# Side-chain requirements of a minibinder against an ABM domain protein

## The target and its site

The target was an ABM domain-containing protein from Alphaproteobacteria, and the sequence used may represent one domain of it.

Target sequence: MSVTIILEIKAKPGTGSEIIDNLREVLPDTRRYDGCVGLKTYQNQENPDVIVLVEEFESREKYSKYLSWRQNTGVFDKLASKLQEPPSIRYFDLTDV

Starting sequence of the 70-residue minibinder: GEEEFREALAEMRRIDSSGKSPEEIRRELREAAERFLREHGSPENERRVRFVLWLYEQMIENLEAQERED

Predicted starting complex, target first:
């Protein structure tokens, strides 16, 4: 069964647009990664430094392999420099409503 | 520096892929992080290491969740 991931990033104050630019560069590779069904990225209207990605992967296992790949490429270390704390990740099932 | 951080990451990758139990992997990752920070502690390196440990925890949790689903 597929899994929906809601990833929330809290950038350092005033840096939300920098996060968006970084995501523009890396997300094409995410969309092509084995098991990625798709994703959409949202910016909070009241606090533009808060960004949410809503992603769908075929399984938690494939998402774990994706995370491992990103860690090995250094993309997450670069992201960490723009955050004061790790992102929030939540996992959901699709419902029929 | 950066060379020591890259070596710490390589050690953590070896621990993660070691085939040990999740609890052993979590412990060994924390110990590797503590060794690195003891010698190369800084606010920036603590932030980097905290992020790496968080990421490995997510990977472990995803595999455990998949196993329960299977």

The site comprised a helical stretch of the target, from Arg60 to Ala80, and an adjoining loop and strand bearing Pro86, Pro87, Ile89 and Tyr91. The binder met it mainly through helix 3. Binder Phe51 and Trp54 lay against largely nonpolar residues, Leu55 and Met59 followed the target's helical surface, and Asn62 to Gln66 faced the polar region around target Arg60 and Glu61.

All structures and outcomes were computed rather than measured, with effects on binding estimated from modelled interfaces. Each variant was made from, and compared with, the best design at that point, termed the parent.

## The C-terminal end of helix 3

A65I ranked worse than the parent. Binder Ala65 rested against target Arg60, and isoleucine did the same without finding another partner. Its branched bulk may have been awkward beside the arginine, although the contacts alone did not explain the decline.

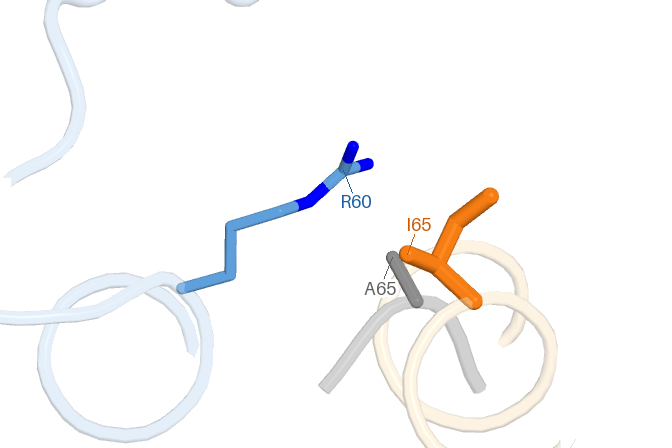
A65I beside target Arg60, with the old side chain in gray, the new one in orange and the target in blue. Throughout, dashed lines are the polar contacts of just the one model drawn; some don't hold up in repeat predictions, and the text doesn't count them.

N62D scored far below the parent. Binder Asn62 had hydrogen-bonded to target Arg60 and Tyr91 while also touching Ser64; with aspartate, the binder could not be placed reliably. An acid near an arginine might seem attractive, but aspartate lacks the amide's hydrogen-bond donor and is more costly to bury, and either difference could have mattered.

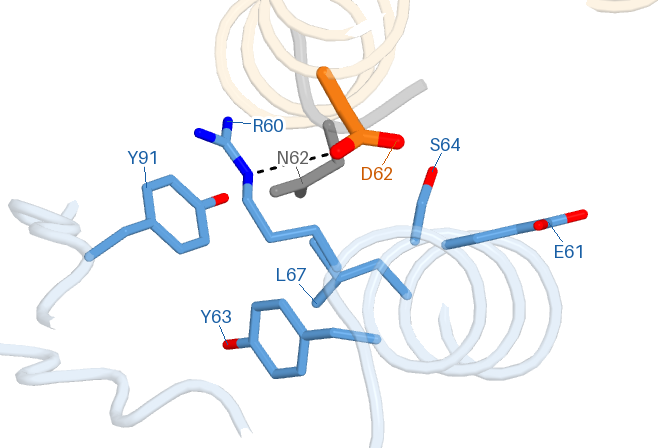
N62D among target Arg60, Glu61, Ser64 and Tyr91.

E69K left predicted binding essentially unchanged. Binder Glu69 only grazed target Met1, whereas lysine formed a salt bridge with target Asp93. An ion pair near a helix end is probably well exposed to water and worth little, and the edit was not retained.

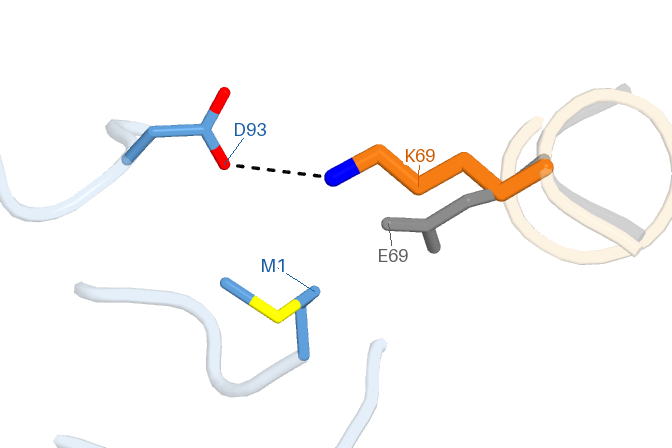
E69K with target Met1 and Asp93.

## The middle of helix 3 and its flanks

M59Y was predicted to bind more weakly. Binder Met59 lay against target Leu67 and Ser68 and made a backbone hydrogen bond to Ser64. Tyrosine instead hydrogen-bonded to target Gln71 and the backbone of Leu67 and Ser68. Meanwhile, binder Phe5, Phe51 and Leu55 lost contact with target Asp77, Pro86 and Leu67, respectively, although Phe51 gained Leu79. Accommodating the ring may have cost more than its hydrogen bonds returned.

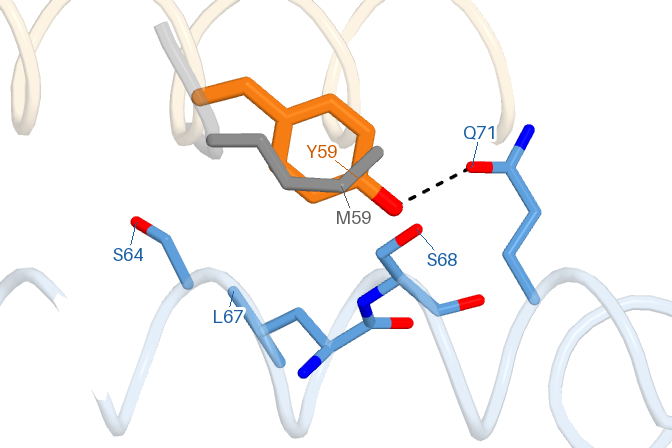
M59Y with target Ser64, Leu67, Ser68 and Gln71.

M59I was predicted to bind more tightly and became the parent. Isoleucine preserved the backbone bond to target Ser64 and the packing against Leu67 and Ser68. Elsewhere, binder Trp54 reached target Leu7 and binder Tyr56 reached Gln71, while binder Phe51 left Pro86 and binder Glu2 approached the like-charged Asp77. A compact, less flexible side chain plausibly filled the same space at a lower cost in conformational freedom.

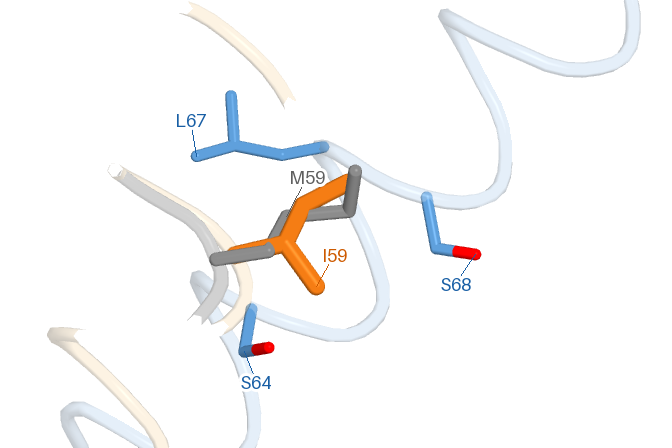
M59I with target Ser64, Leu67 and Ser68.

With Q66E, predicted binding was greatly reduced. Binder Gln66 had hydrogen-bonded to the backbone of target Arg60 and Glu61. Glutamate still touched Glu61 but made neither bond and brought two negative charges together, a combination that probably accounted for the penalty in this parent.

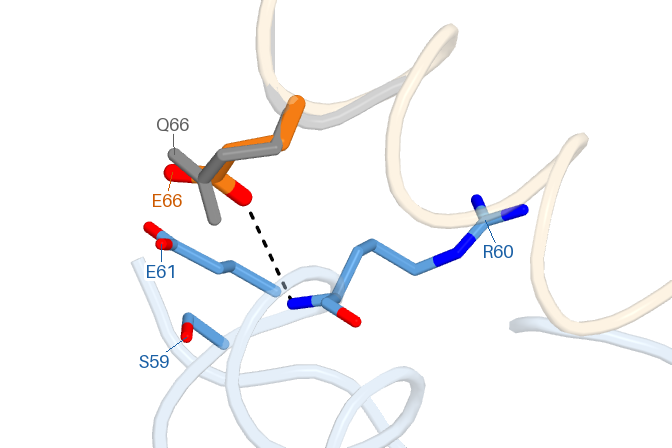
Q66E with target Ser59, Arg60 and Glu61.

L55K/L63F/E69R ranked far worse. Binder Lys55 kept leucine's contacts with target Leu67, Gln71 and Phe76, placing a charge in mostly nonpolar surroundings. Phenylalanine at binder position 63 gave up the packing against target Glu61 and Ser64, and binder Ile59 lost its backbone bond. Binder Arg69 formed a salt bridge with target Asp93. The first two edits were plausible liabilities, but their effects could not be separated.

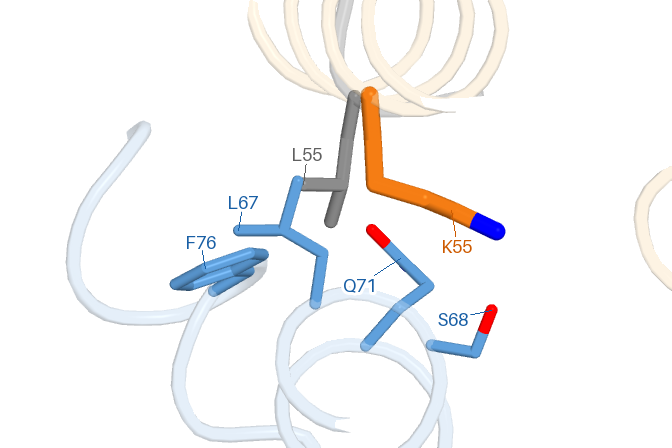
L55K with target Leu67, Ser68, Gln71 and Phe76.

D16N/L55T/Q66E scored above the parent, and all three edits were carried forward alongside M59I. Binder position 16, in helix 1, had no persistent target contact before or after. Binder Thr55 retained target Gln71 and Phe76 but released Leu67, while binder Phe51 gained Leu79, binder Val52 gained Gln71, and binder Glu2 no longer lay near Asp77.

Binder Glu66 remained close to the charge of target Glu61, yet this time it hydrogen-bonded to the Arg60 backbone. Since Q66E alone had been strongly unfavorable, the accompanying edits evidently offset or removed its cost. The smaller threonine may have let the helix settle differently, but no variant isolated that edit.

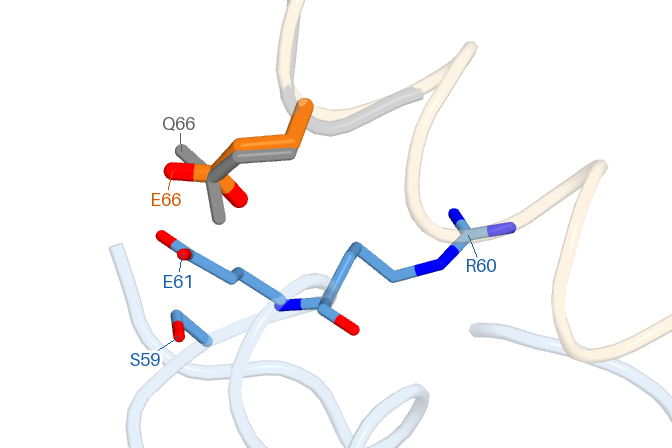
Q66E in the triple variant, with target Ser59, Arg60 and Glu61.

## Positions facing target Pro86, Gln71 and Arg60

Predicted binding was reduced by R50A/V52A/A65I. The alanines all but withdrew binder position 50 from target Pro86 and position 52 from Gln71, while binder Ile65 stayed against Arg60. Lost packing may have contributed, though A65I had already been unfavorable alone.

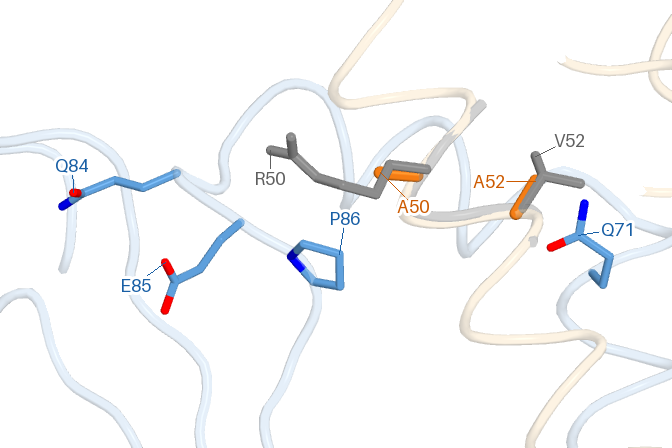
R50A and V52A with target Gln71, Gln84, Glu85 and Pro86.

R30L/V52A/A65I ranked worse. Neither arginine nor leucine at binder position 30, in helix 2, engaged the target consistently. Binder Ala52 again scarcely reached target Gln71, and Ile65 again lay on target Arg60. The shared edits offered the simplest explanation for this result and the preceding one, without excluding an effect of R30L on the binder's fold.

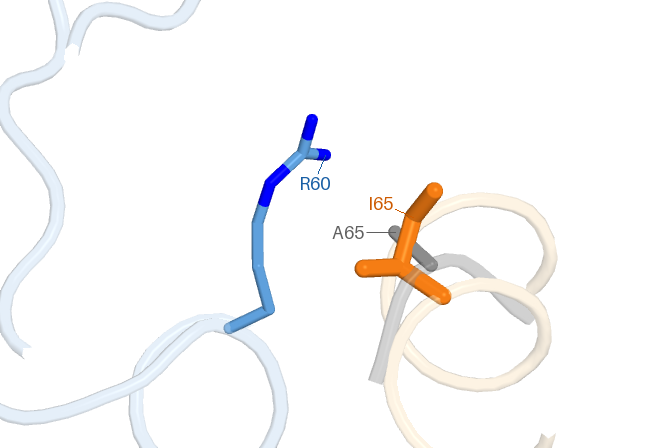
A65I from the triple variant, beside target Arg60.

## The aromatic patch and the length of helix 3

F51A/T55S/L63A was predicted to bind far more weakly. Binder Phe51 had nestled among target Phe76, Leu79, Ala80, Leu83 and Pro87, whereas alanine merely brushed Phe76 and Ala80. Binder Ser55 hydrogen-bonded to target Gln71 and still touched Phe76, but binder Ala63 hardly reached Ser64. Binder Arg50 also lost target Pro86, and Glu66 its bond to the target backbone. Emptying the hydrophobic patch was a likely cause, although three side chains had been shortened together.

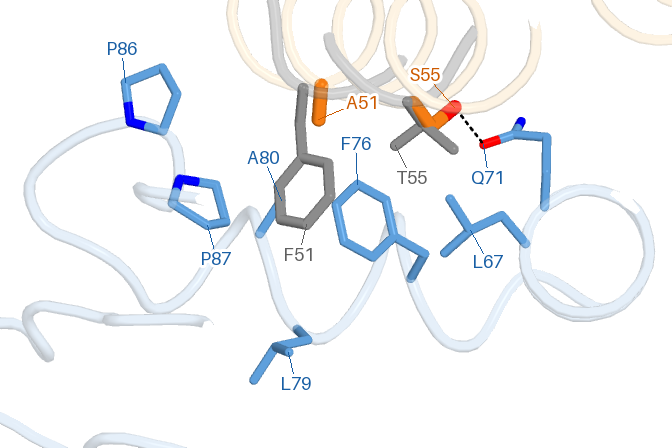
F51A and T55S with target Gln71, Phe76, Leu79, Ala80 and Pro87.

A65I, made alone in the current parent, scored below it. Isoleucine kept alanine's contact with target Arg60; binder Glu66 now also leaned on that arginine, and binder Asn62 lost its packing against target Ser64. The same outcome in two backgrounds suggested that extra bulk here disturbed the neighboring polar contacts.

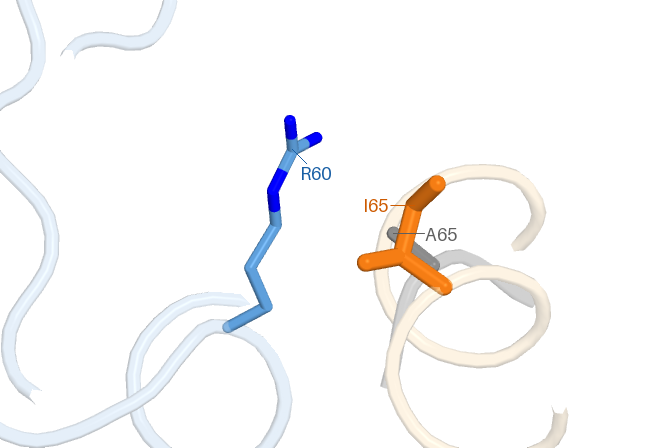
A65I as a single edit, beside target Arg60.

F51W ranked far worse. Tryptophan retained most of phenylalanine's partners and extended to target Glu85 and Pro86, but lost Leu79. The larger ring may have shifted toward the loop because it could not seat as well against the target helix. Touching more of the target did not amount to a better predicted fit.

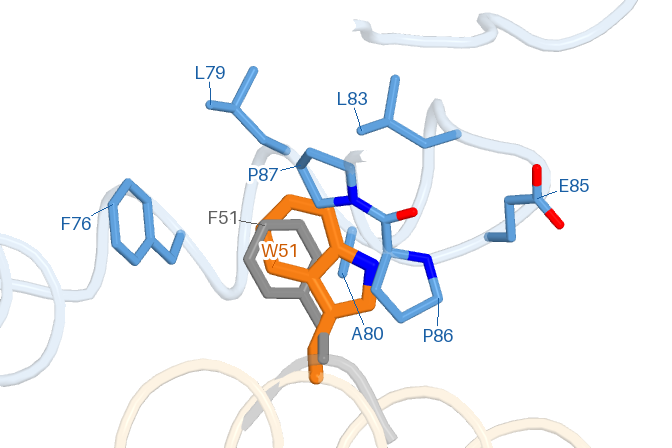
F51W with target Phe76, Leu79, Ala80, Leu83, Glu85, Pro86 and Pro87.

For R50S/F51M/V52L, predicted binding was reduced. Binder Met51 held target Phe76, Ala80 and Pro87 but missed Leu79 and Leu83, and binder Ser50 and Leu52 made only glancing contact with target Pro86 and Gln71, respectively. Binder Glu66 gained a bond to the target's Glu61 backbone, while binder Glu2 again approached Asp77. Methionine seemed a partial substitute for the phenyl ring, though its own share of the decline was unresolved.

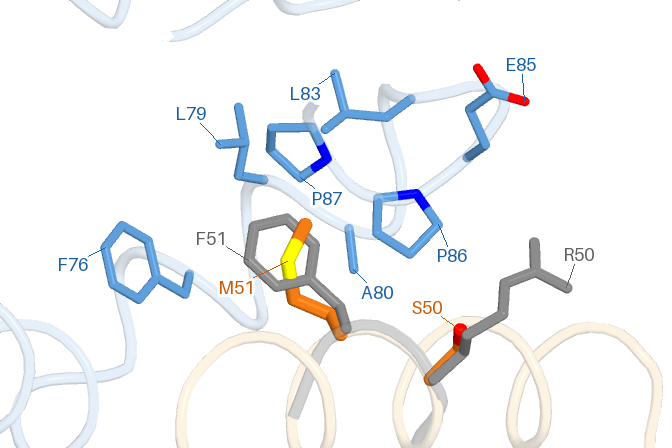
F51M and R50S with target Phe76, Leu79, Ala80, Leu83, Pro86 and Pro87.

T55Q scored far below the parent. Threonine had touched both target Gln71 and Phe76, and glutamine kept only Phe76. The losses spread along the helix, separating binder Phe51, Val52 and Trp54 from target Leu79, Gln71 and Leu7, respectively. A long polar side chain apparently interfered with its neighbors' packing, a reading compatible with the earlier lysine-containing variant.

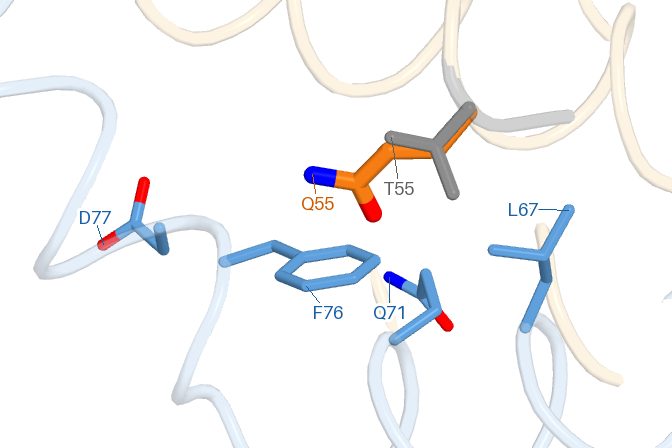
T55Q with target Leu67, Gln71, Phe76 and Asp77.

F51A/W54Y/E66L ranked far worse, and no dependable bound arrangement emerged. In the parent, binder Trp54 had covered target Leu7, Pro86, Pro87 and Ile89 and hydrogen-bonded to the Pro87 backbone. The variant replaced that indole, removed the ring of binder Phe51, and put at position 66 a side chain unable to hydrogen-bond to target Arg60. Both ends of the interface were probably compromised, but no single edit could be blamed.

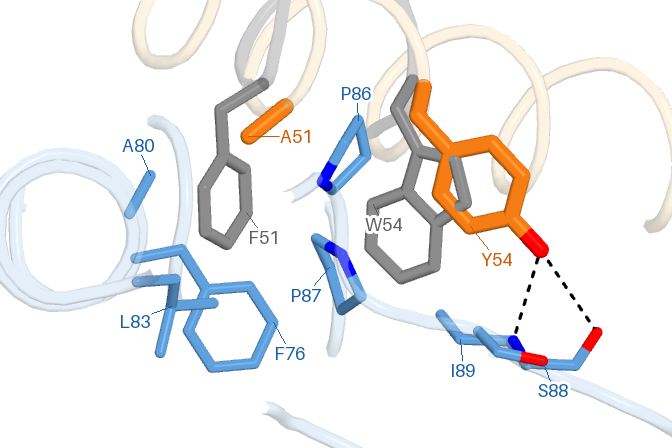
W54Y and F51A with target Phe76, Ala80, Leu83, Pro86, Pro87 and Ile89.

I59V was predicted to bind much more weakly. Valine touched target Ser64 but lost isoleucine's backbone bond to it and the packing against Leu67 and Ser68. Binder Leu63 also parted from target Ser64, although binder Thr55 picked up Leu67. Because valine and isoleucine are both β-branched, branching alone could not explain the success of M59I; the reach of one additional carbon appeared to matter.

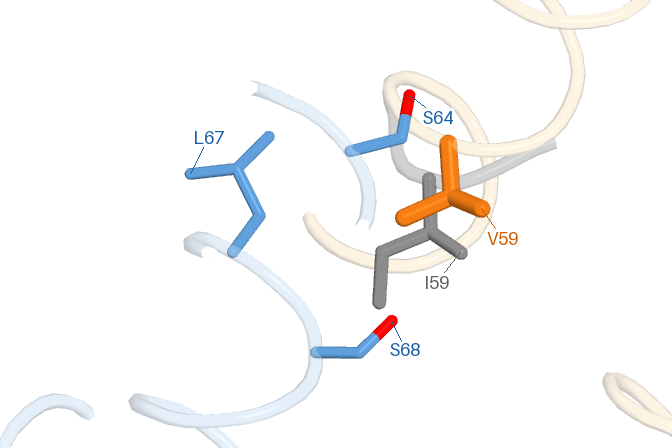
I59V with target Ser64, Leu67 and Ser68.

## The binder's loop and helix 1

S42T ranked about level with the parent and was not kept. Neither serine nor threonine at this binder loop position made lasting contact with the target. Binder Glu66 gained a hydrogen bond to the backbone of target Glu61, without evident benefit.

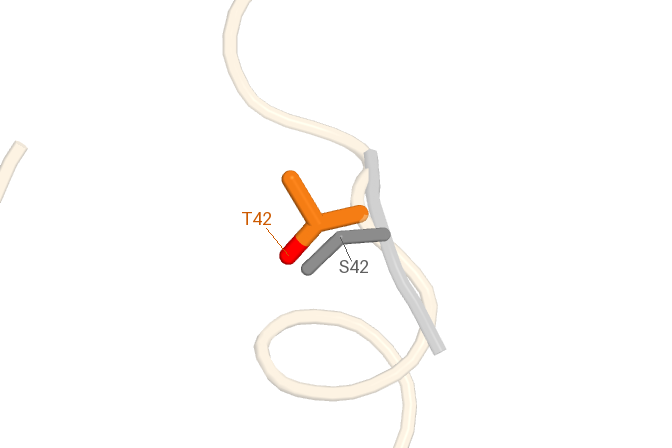
S42T, with no target residue near enough to be drawn.

With A8L, predicted binding was practically unchanged, and the parent was retained. This position in binder helix 1 had no stable target contact with either side chain, so the added hydrophobic surface presumably had nothing on the target to cover.

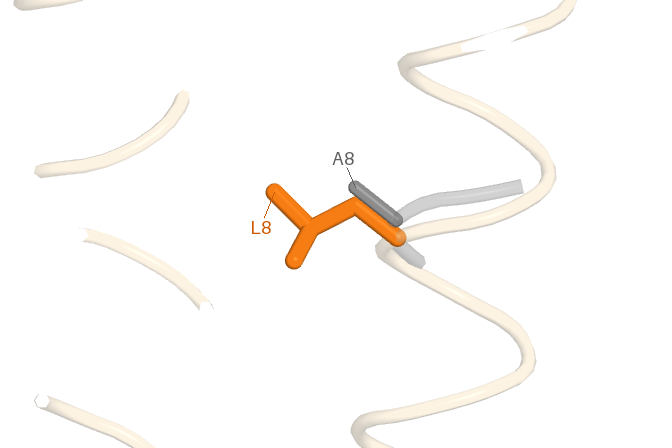
A8L, with no target residue near enough to be drawn.

## What the site favors

The best design overall carried D16N/L55T/M59I/Q66E. It ranked far better than the starting design, and its interface was predicted with confidence.

Final sequence: GEEEFREALAEMRRINSSGKSPEEIRRELREAAERFLREHGSPENERRVRFVLWTYEQIIENLEAEERED

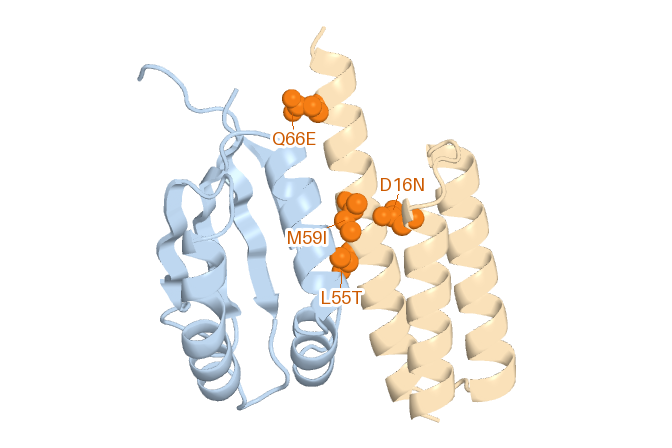
The final complex, with the target in pale blue, the binder in pale orange and the side chains that differ from the start as orange spheres.

The predictions favored a helix with closely fitted aromatic residues at one end and hydrogen-bonding residues at the other. Binder Phe51 suited the patch around target Phe76 and Leu79 much better than tryptophan did. Binder Trp54 covered the target's proline pair and adjacent strands, though it was never edited alone. In the middle, position 59 favored isoleucine over flexible methionine, bulky tyrosine and shorter valine. The best design had a small threonine at position 55, where glutamine was strongly disfavored.

At the polar end, the predictions favored the neutral amide of binder Asn62 against target Arg60 and Tyr91, with alanine rather than isoleucine at position 65. Position 66 was best served by a side chain bonded to the target backbone, and glutamate was favored only in company with D16N/L55T. Binder Arg50, Val52 and Leu63 supplied flanking packing, and every combination that altered them ranked worse. The salt bridge from binder Arg48 to target Asp77 and the hydrogen bond from binder Gln58 to target Tyr91 were present but untested.

On these predictions, a design should avoid resizing the ring at position 51, shortening position 59, placing a long polar residue at 55 or putting an acid at 62. Single edits away from the interface and a salt bridge at its rim offered little, and new hydrogen bonds did not rescue variants that had lost packing along helix 3.